A binder for this site on steroid delta-isomerase from Serratia faces a mixed chemical problem. Acidic and basic side chains lie among aromatic and aliphatic ones, spread over helices, strands and loops, and any charge that a partner covers gives up some of its contact with water.

Target sequence: MNHRTLRPEELVQQQLEAHNARDIDAFLACWAEDAQYYQHPDKLLASGKAELREYHIARFREPSLFAERVKRIVVANKVVDQLRVTRNFPNGRGSMDVLVIYEITQGKIARAWITVGPCVVDEGAL

Starting minibinder, 81 residues: SLWSKFSPSERKVLRKLKAVYDDMETNKNATMKESKKKVVKIIKKSKPTDNKDFKKIKKSLIDASPFDILEYLGFMFASIR

This is the structural model for those sequences.
């Protein structure tokens, strides 16, 4: 065995870096083919890689898109990230606090649950 | 309240959009794609408006990814209470 399997937090970090690089193929490679993405607790947002692509591809066109990792908690196959995400909203550039719970199974993100806080619009945004 | 800045016709559109948002929040079987289709239909059937803020709302909701629509509606209704 000449390569190592990523720890859960290493996989989630790789996914975050791909997101911030707007590399949709590298981003999706971190997810299971049949991955399920929820708004917590049980509202399905995207099912499988095809819908995850649709979920993220438009966001990856946003000029200010960036997810800053504020805190990370790792317990077994779960990774919990507190993020500050910058986005381009209709009323300008803004940011929000985001909580994501990732579940890693067989070296891929199999499920995730997101909670999104209120958007704070940047001063001087158009 | 920001509701008072919209006409009765515009408020009727907002109430229809609120119904879609509430369904998305309470019905776990409401899909993002079907909900986006409902939003687009509501917007395209709405009367023309001279209100620049309402024009911006319409354009934003039409242009949004199906997967952003829940966040956009949530933010919009939180901000116009």
């Amino acid at each position: 065995m000449n390569h190592r399997t990523l720890r859960p937090e290493e996989l989630v970090q790789q996914q975050l870096e791909a997101h911030n690089a707007r590399d949709i193929d590298a981003f999706l490679a971190c997810w299971a083919e049949d991955a399920q993405y929820y708004q917590h607790p049980d509202k399905l947002l995207a099912s499988g890689k095809a819908e995850l692509r649709e979920y993220h591809i438009a966001r990856f066109r946003e000029p200010s898109l960036f997810a800053e990792r504020v805190k990370r908690i790792v317990v077994a196959n779960k990774v919990v990230d507190q993020l500050r995400v910058t986005r381009n909203f209709p009323n300008g550039r803004g940011s929000m606090d985001v909580l994501v719970i990732y579940e890693i199974t067989q070296g891929k993100i199999a499920r995730a649950w997101i909670t999104v806080g209120p958007c704070v619009v940047d001063e001087g945004a158009l | 309240s920001l509701w008072s800045k919209f006409s009765p016709s515009e408020r009727k559109v907002l109430r229809k959009l609120k119904a879609v948002y509430d369904d998305m929040e309470t019905n776990k079987n409401a899909t993002m794609k079907e909900s986006k289709k409902k939003v687009v239909k509501i917007i395209k059937k709405s009367k023309p408006t001279d209100n620049k803020d309402f024009k911006k709302i319409k354009k934003s909701l039409i242009d949004a990814s199906p997967f952003d629509i829940l966040e956009y509606l949530g933010f919009m209704f939180a901000s116009i209470r």

All structures and binding effects described here are computed, and only experiments could confirm them.

In the starting model, the binder's fourth helix sets F67 against target E54 and Y55, Y72 against target F89 and P90, and F75 against target C119. On the same helix, D68 and E71 form salt bridges with target R59 and R87. Each candidate carries one binder mutation and is compared with the best design so far, from which it is made.

The predicted result for F75W is that binding holds steady. In helix 4, the phenylalanine rests on target C119, whereas the larger tryptophan also reaches target F89, P90, N91 and V121. The wider footprint brings no clear advantage, for reasons the contacts do not reveal, and F75 stays.

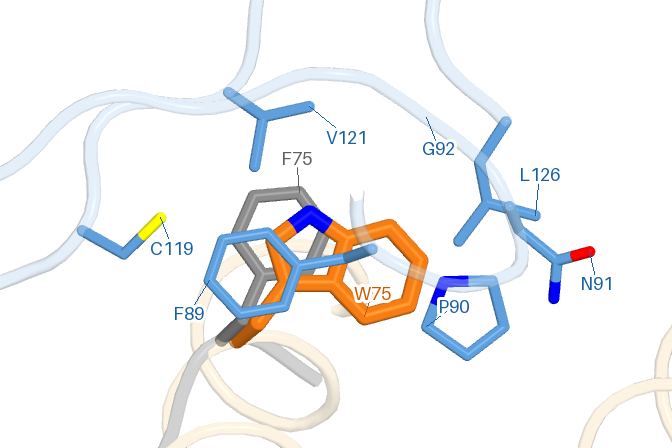
F75W near target F89, P90, N91, C119 and V121, with the old binder overlaid on the new pose, the old side chain gray, the new one orange and target residues blue. In every panel, a dashed line is a polar contact in that particular model; the description keeps to bonds found in a majority of the models.

For F67Q, the computed effect on binding is a loss. The original ring in helix 4 lies against target E54 and Y55. The mutant cannot be placed reliably on the target, so its contacts are unknown, but a polar amide is plausibly a poor substitute for an aromatic face. F67 is retained.

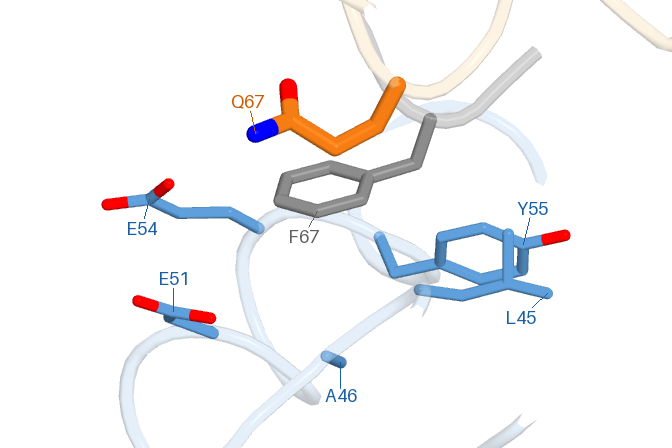
F67Q, shown with target L45, E51, E54 and Y55.

F75I is of interest because it leaves predicted binding about the same. Isoleucine keeps the contact with target C119 and adds target F89, suggesting that a branched hydrocarbon can stand in for the ring in this background. The mutation is not carried forward.

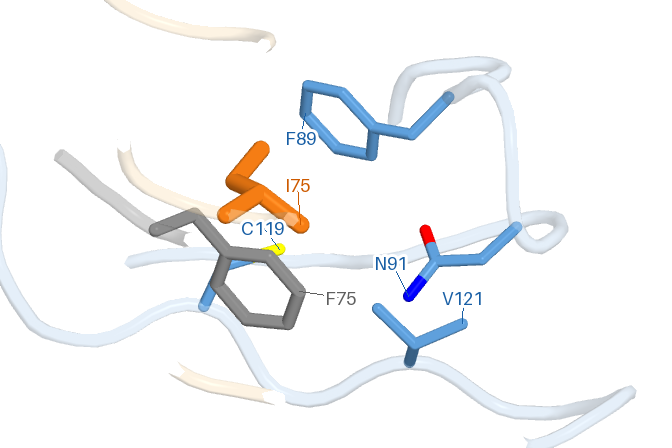
F75I beside target F89, N91, C119 and V121.

With E71V, modelled binding deteriorates. The glutamate in helix 4 pairs with target R59 and R87, which a short, uncharged valine cannot do. Loss of that pairing is a likely cause, although the mutant's pose is too uncertain to show it. The starting sequence remains the best design so far.

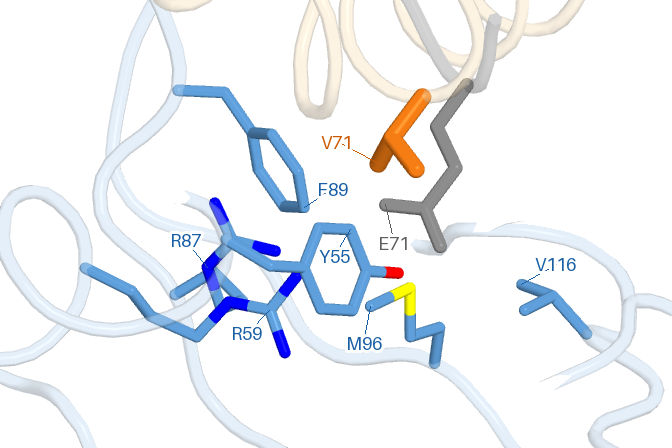
E71V among target Y55, R59, R87, F89, M96 and V116.

For E25R, the computed effect on binding is a large gain. This helix 1 position only grazes target Q39 with either side chain. Elsewhere, binder K56 comes to lie against target N91 and binder Y72 gains a hydrogen bond to it, while the backbone hydrogen bond between binder N27 and target K43 disappears. The charge reversal may improve the overall electrostatics or shift how the binder sits, but the local contacts do not explain so large an effect. E25R is carried forward.

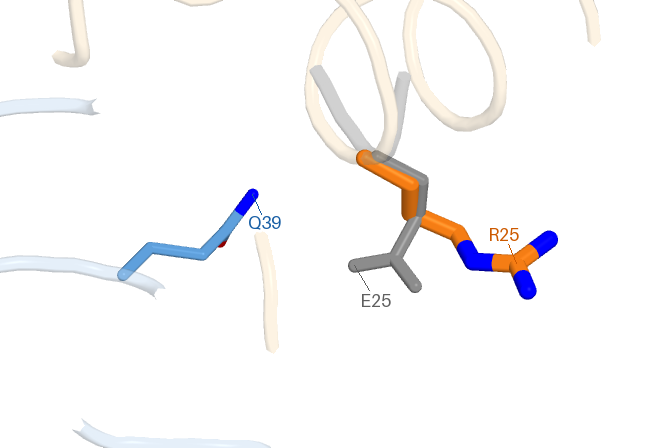
E25R and target Q39, with the old binder overlaid on the new pose.

M76I merits attention because it is predicted to improve binding. The methionine in helix 4 has no persistent contact with the target, while isoleucine lightly brushes target L126. Binder K56 also gains a hydrogen bond to the backbone of target P90. With so little direct contact, the benefit may be indirect, perhaps because a less flexible side chain steadies the neighbouring packing. The best design so far is now E25R+M76I.

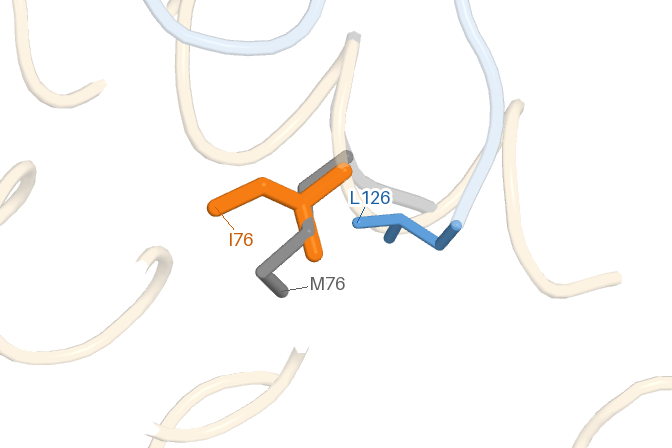
M76I, shown with target L126.

The predicted result for D53L is essentially unchanged binding. Aspartate and leucine at this helix 3 position both lie against target L126. Binder F75 gains contact with that residue as binder I57 loses it, so the added hydrocarbon may simply redistribute the packing. D53 stays.

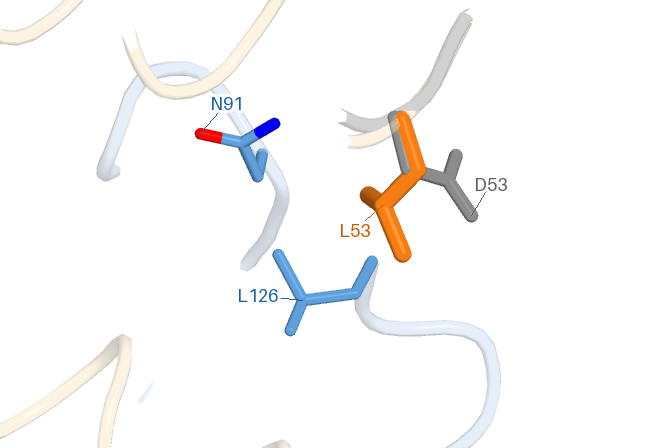
D53L near target N91 and L126.

For E71M, the expected effect on binding is a loss. Methionine keeps the glutamate's contact with target F89 and reaches target M96 and V116, but gives up the salt bridges to target R59 and R87. The bridge from binder K33 to target E54 also goes. Together with the valine result, this suggests that nonpolar packing cannot replace a carboxylate beside these arginines. E71 is retained.

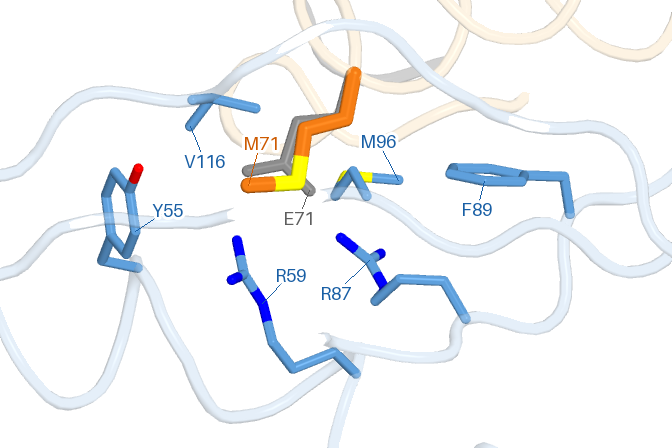
E71M, shown with target R59, R87, F89, M96 and V116.

F67D is of interest because it impairs modelled binding. Aspartate still meets target Y55 but no longer rests on target E54, and binder K33 loses its salt bridge to that glutamate. Repulsion between the acids may contribute, though the setback with neutral glutamine points to the missing ring as the shared cause. F67 again stays.

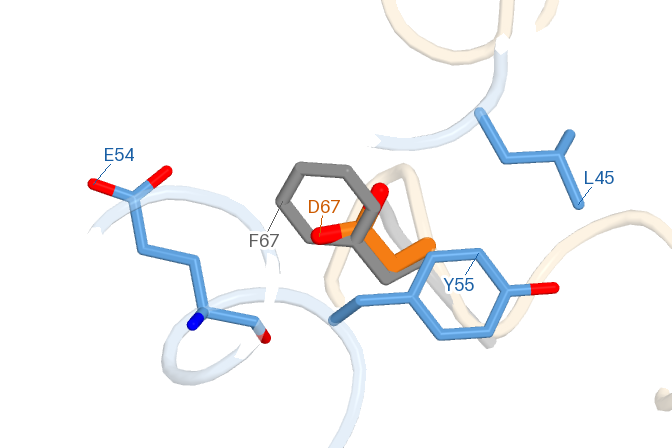
F67D beside target L45, E54 and Y55.

With N27D, predicted binding holds steady. This residue, in the loop after helix 1, makes only glancing contact with target K43 as either amide or acid, so the new charge finds no salt bridge. The pairing of binder K33 with target E54 is lost without evident cost. The mutation is not adopted.

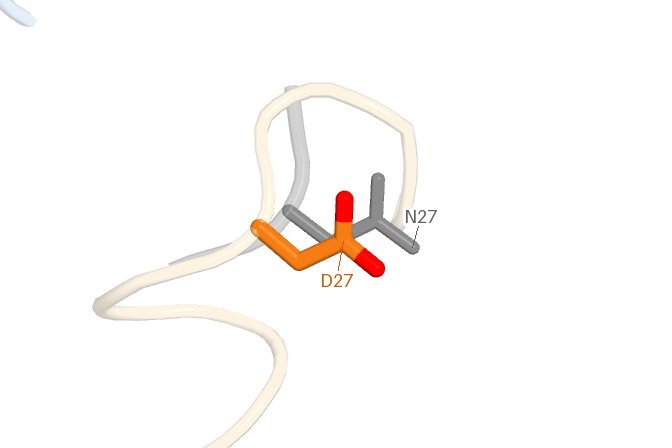
N27D, with no target residue close enough to be drawn.

For F75D, the computed effect on binding is a large loss. In the best design so far, the ring lies across target F89, N91, G92, R93, G94, C119 and V121, whereas aspartate makes no lasting contact with the target. Binder K28, K56 and I57 also lose their packing against target K43, N91 and L126, respectively. A small, strongly hydrated acid probably cannot cover this surface as the bulky nonpolar residues do. F75 is retained.

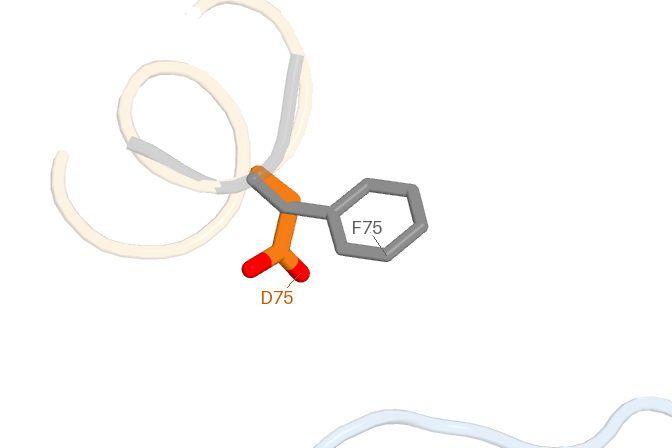
F75D, with the old binder overlaid on the new pose and no target residue near enough to be drawn.

D53F merits attention because it has little effect on predicted binding. The aspartate's contact with target L126 gives way to a marginal approach of the ring to target N91, and binder I57 also parts from target L126. As with leucine, extra hydrophobic surface seems to offer nothing here, and the candidate is set aside.

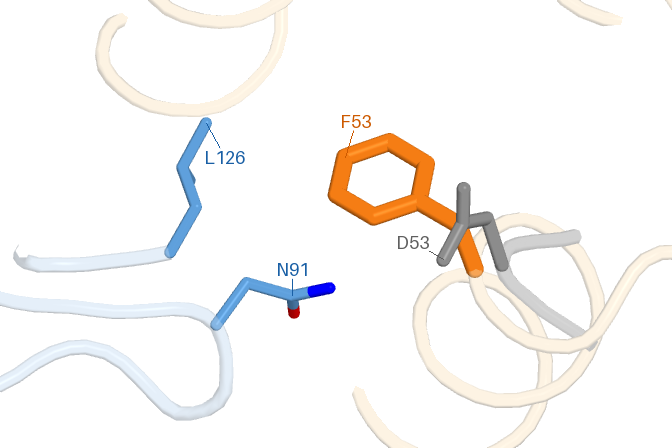
D53F, shown with target N91 and L126.

The predicted result for K33E is that binding stays about level. The lysine in helix 2 forms a salt bridge with target E54, while the glutamate has no stable partner on the target. Binder M32 gains contact with target Y55. Either that packing compensates or the bridge contributes little, as is common for ion pairs exposed to water. K33 stays.

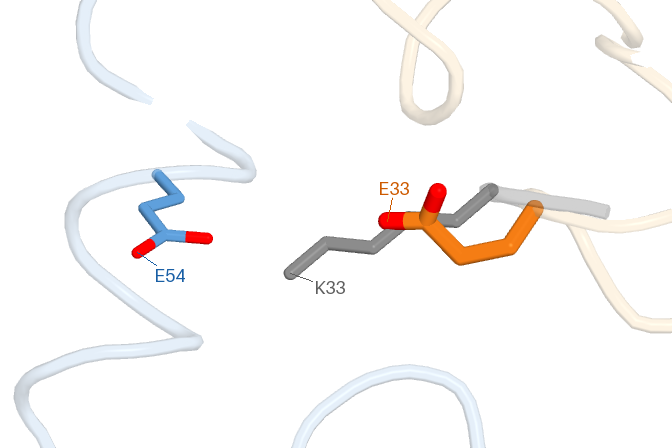
K33E and target E54.

For I80M, the computed effect on binding is negligible. Isoleucine in helix 4 sits against target L126, which methionine only skims, while binder K56 gains packing against target P90. Another nonpolar side chain thus appears to be tolerated, but it is not carried forward.

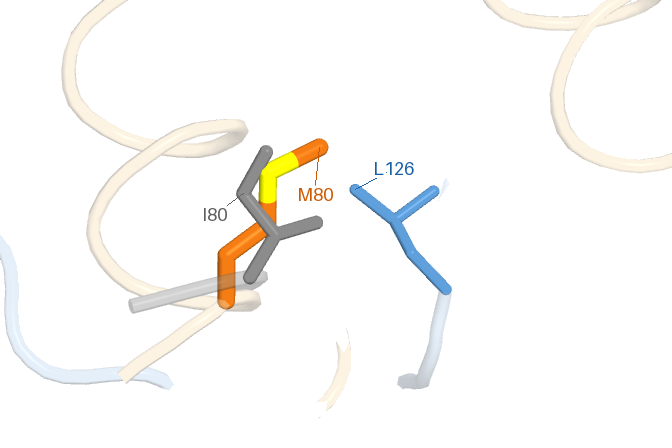
I80M near target L126.

I76N is of interest because it scarcely moves modelled binding. Asparagine trades the faint contact with target L126 for a hydrogen bond to target N91. Binder K56 loses its hydrogen bond to the backbone of target P90 and its packing against target N91, meeting target L126 instead. Binder M32 gains contact with target Y55, and binder K33 loses its bridge to target E54. These changes may roughly cancel, and I76 is retained.

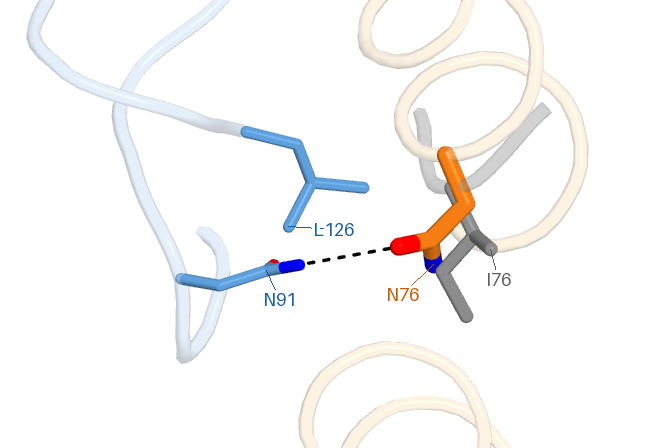
I76N beside target N91 and L126.

With I80K, predicted binding deteriorates sharply. Lysine keeps the contact with target L126, adds target V121 and forms a hydrogen bond to the backbone of target A125, while binder R81 reaches target V120. However, binder K56 loses its interactions with target P90 and N91, and binder E71 no longer lies against target F89. The cost of placing a charge among nonpolar residues, together with these losses, may outweigh the new contacts. The mutation is not adopted.

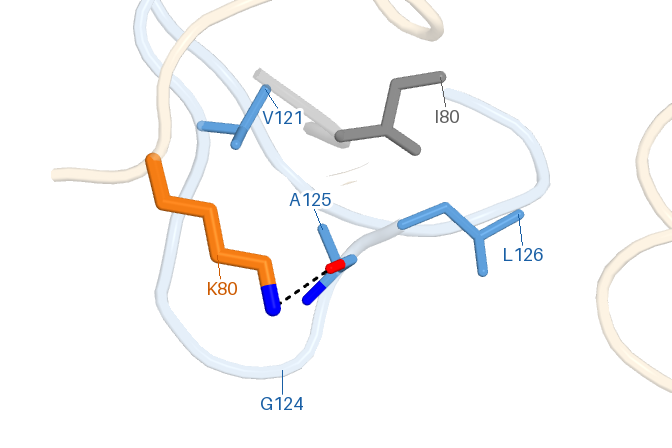
I80K with target V121, G124, A125 and L126, the old binder overlaid on the new pose.

The best design overall is E25R+M76I. It is predicted to bind far better than the starting design, and its interface is modelled with confidence.

Final sequence: SLWSKFSPSERKVLRKLKAVYDDMRTNKNATMKESKKKVVKIIKKSKPTDNKDFKKIKKSLIDASPFDILEYLGFIFASIR

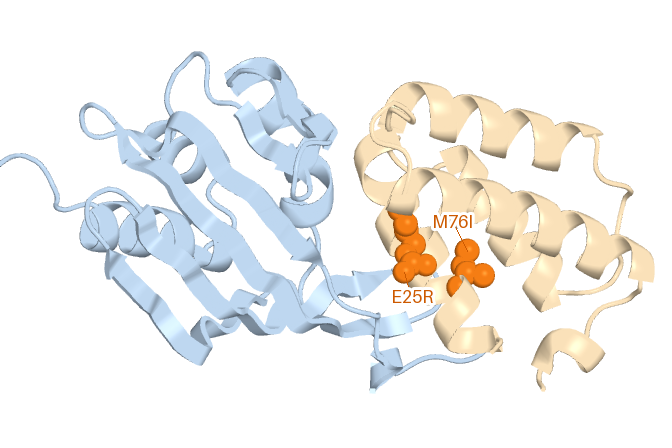
The whole final complex, with the target pale blue, the binder pale orange and the side chains changed by E25R+M76I as orange spheres.

For this target, the predictions favor an interface carried by binder helix 4. Position 67 is best served, among the residues tried, by an aromatic ring against target E54 and Y55. Position 71 calls for a carboxylate facing target R59 and R87, which the untested binder D68 also engages. Position 75 calls for a bulky nonpolar side chain near target F89 and C119, with phenylalanine, tryptophan and isoleucine about equal in the starting background. At position 80, near target L126, either isoleucine or methionine serves.

At the margins of the interface, the predictions prefer arginine to glutamate at binder position 25 and isoleucine to methionine at 76, where asparagine does about as well as isoleucine. Binder positions 27, 33 and 53 are indifferent to the mutations tried. The changes to avoid are polar replacements at 67, nonpolar replacements at 71, aspartate at 75 and lysine at 80, even where the new side chain makes additional contacts in the model.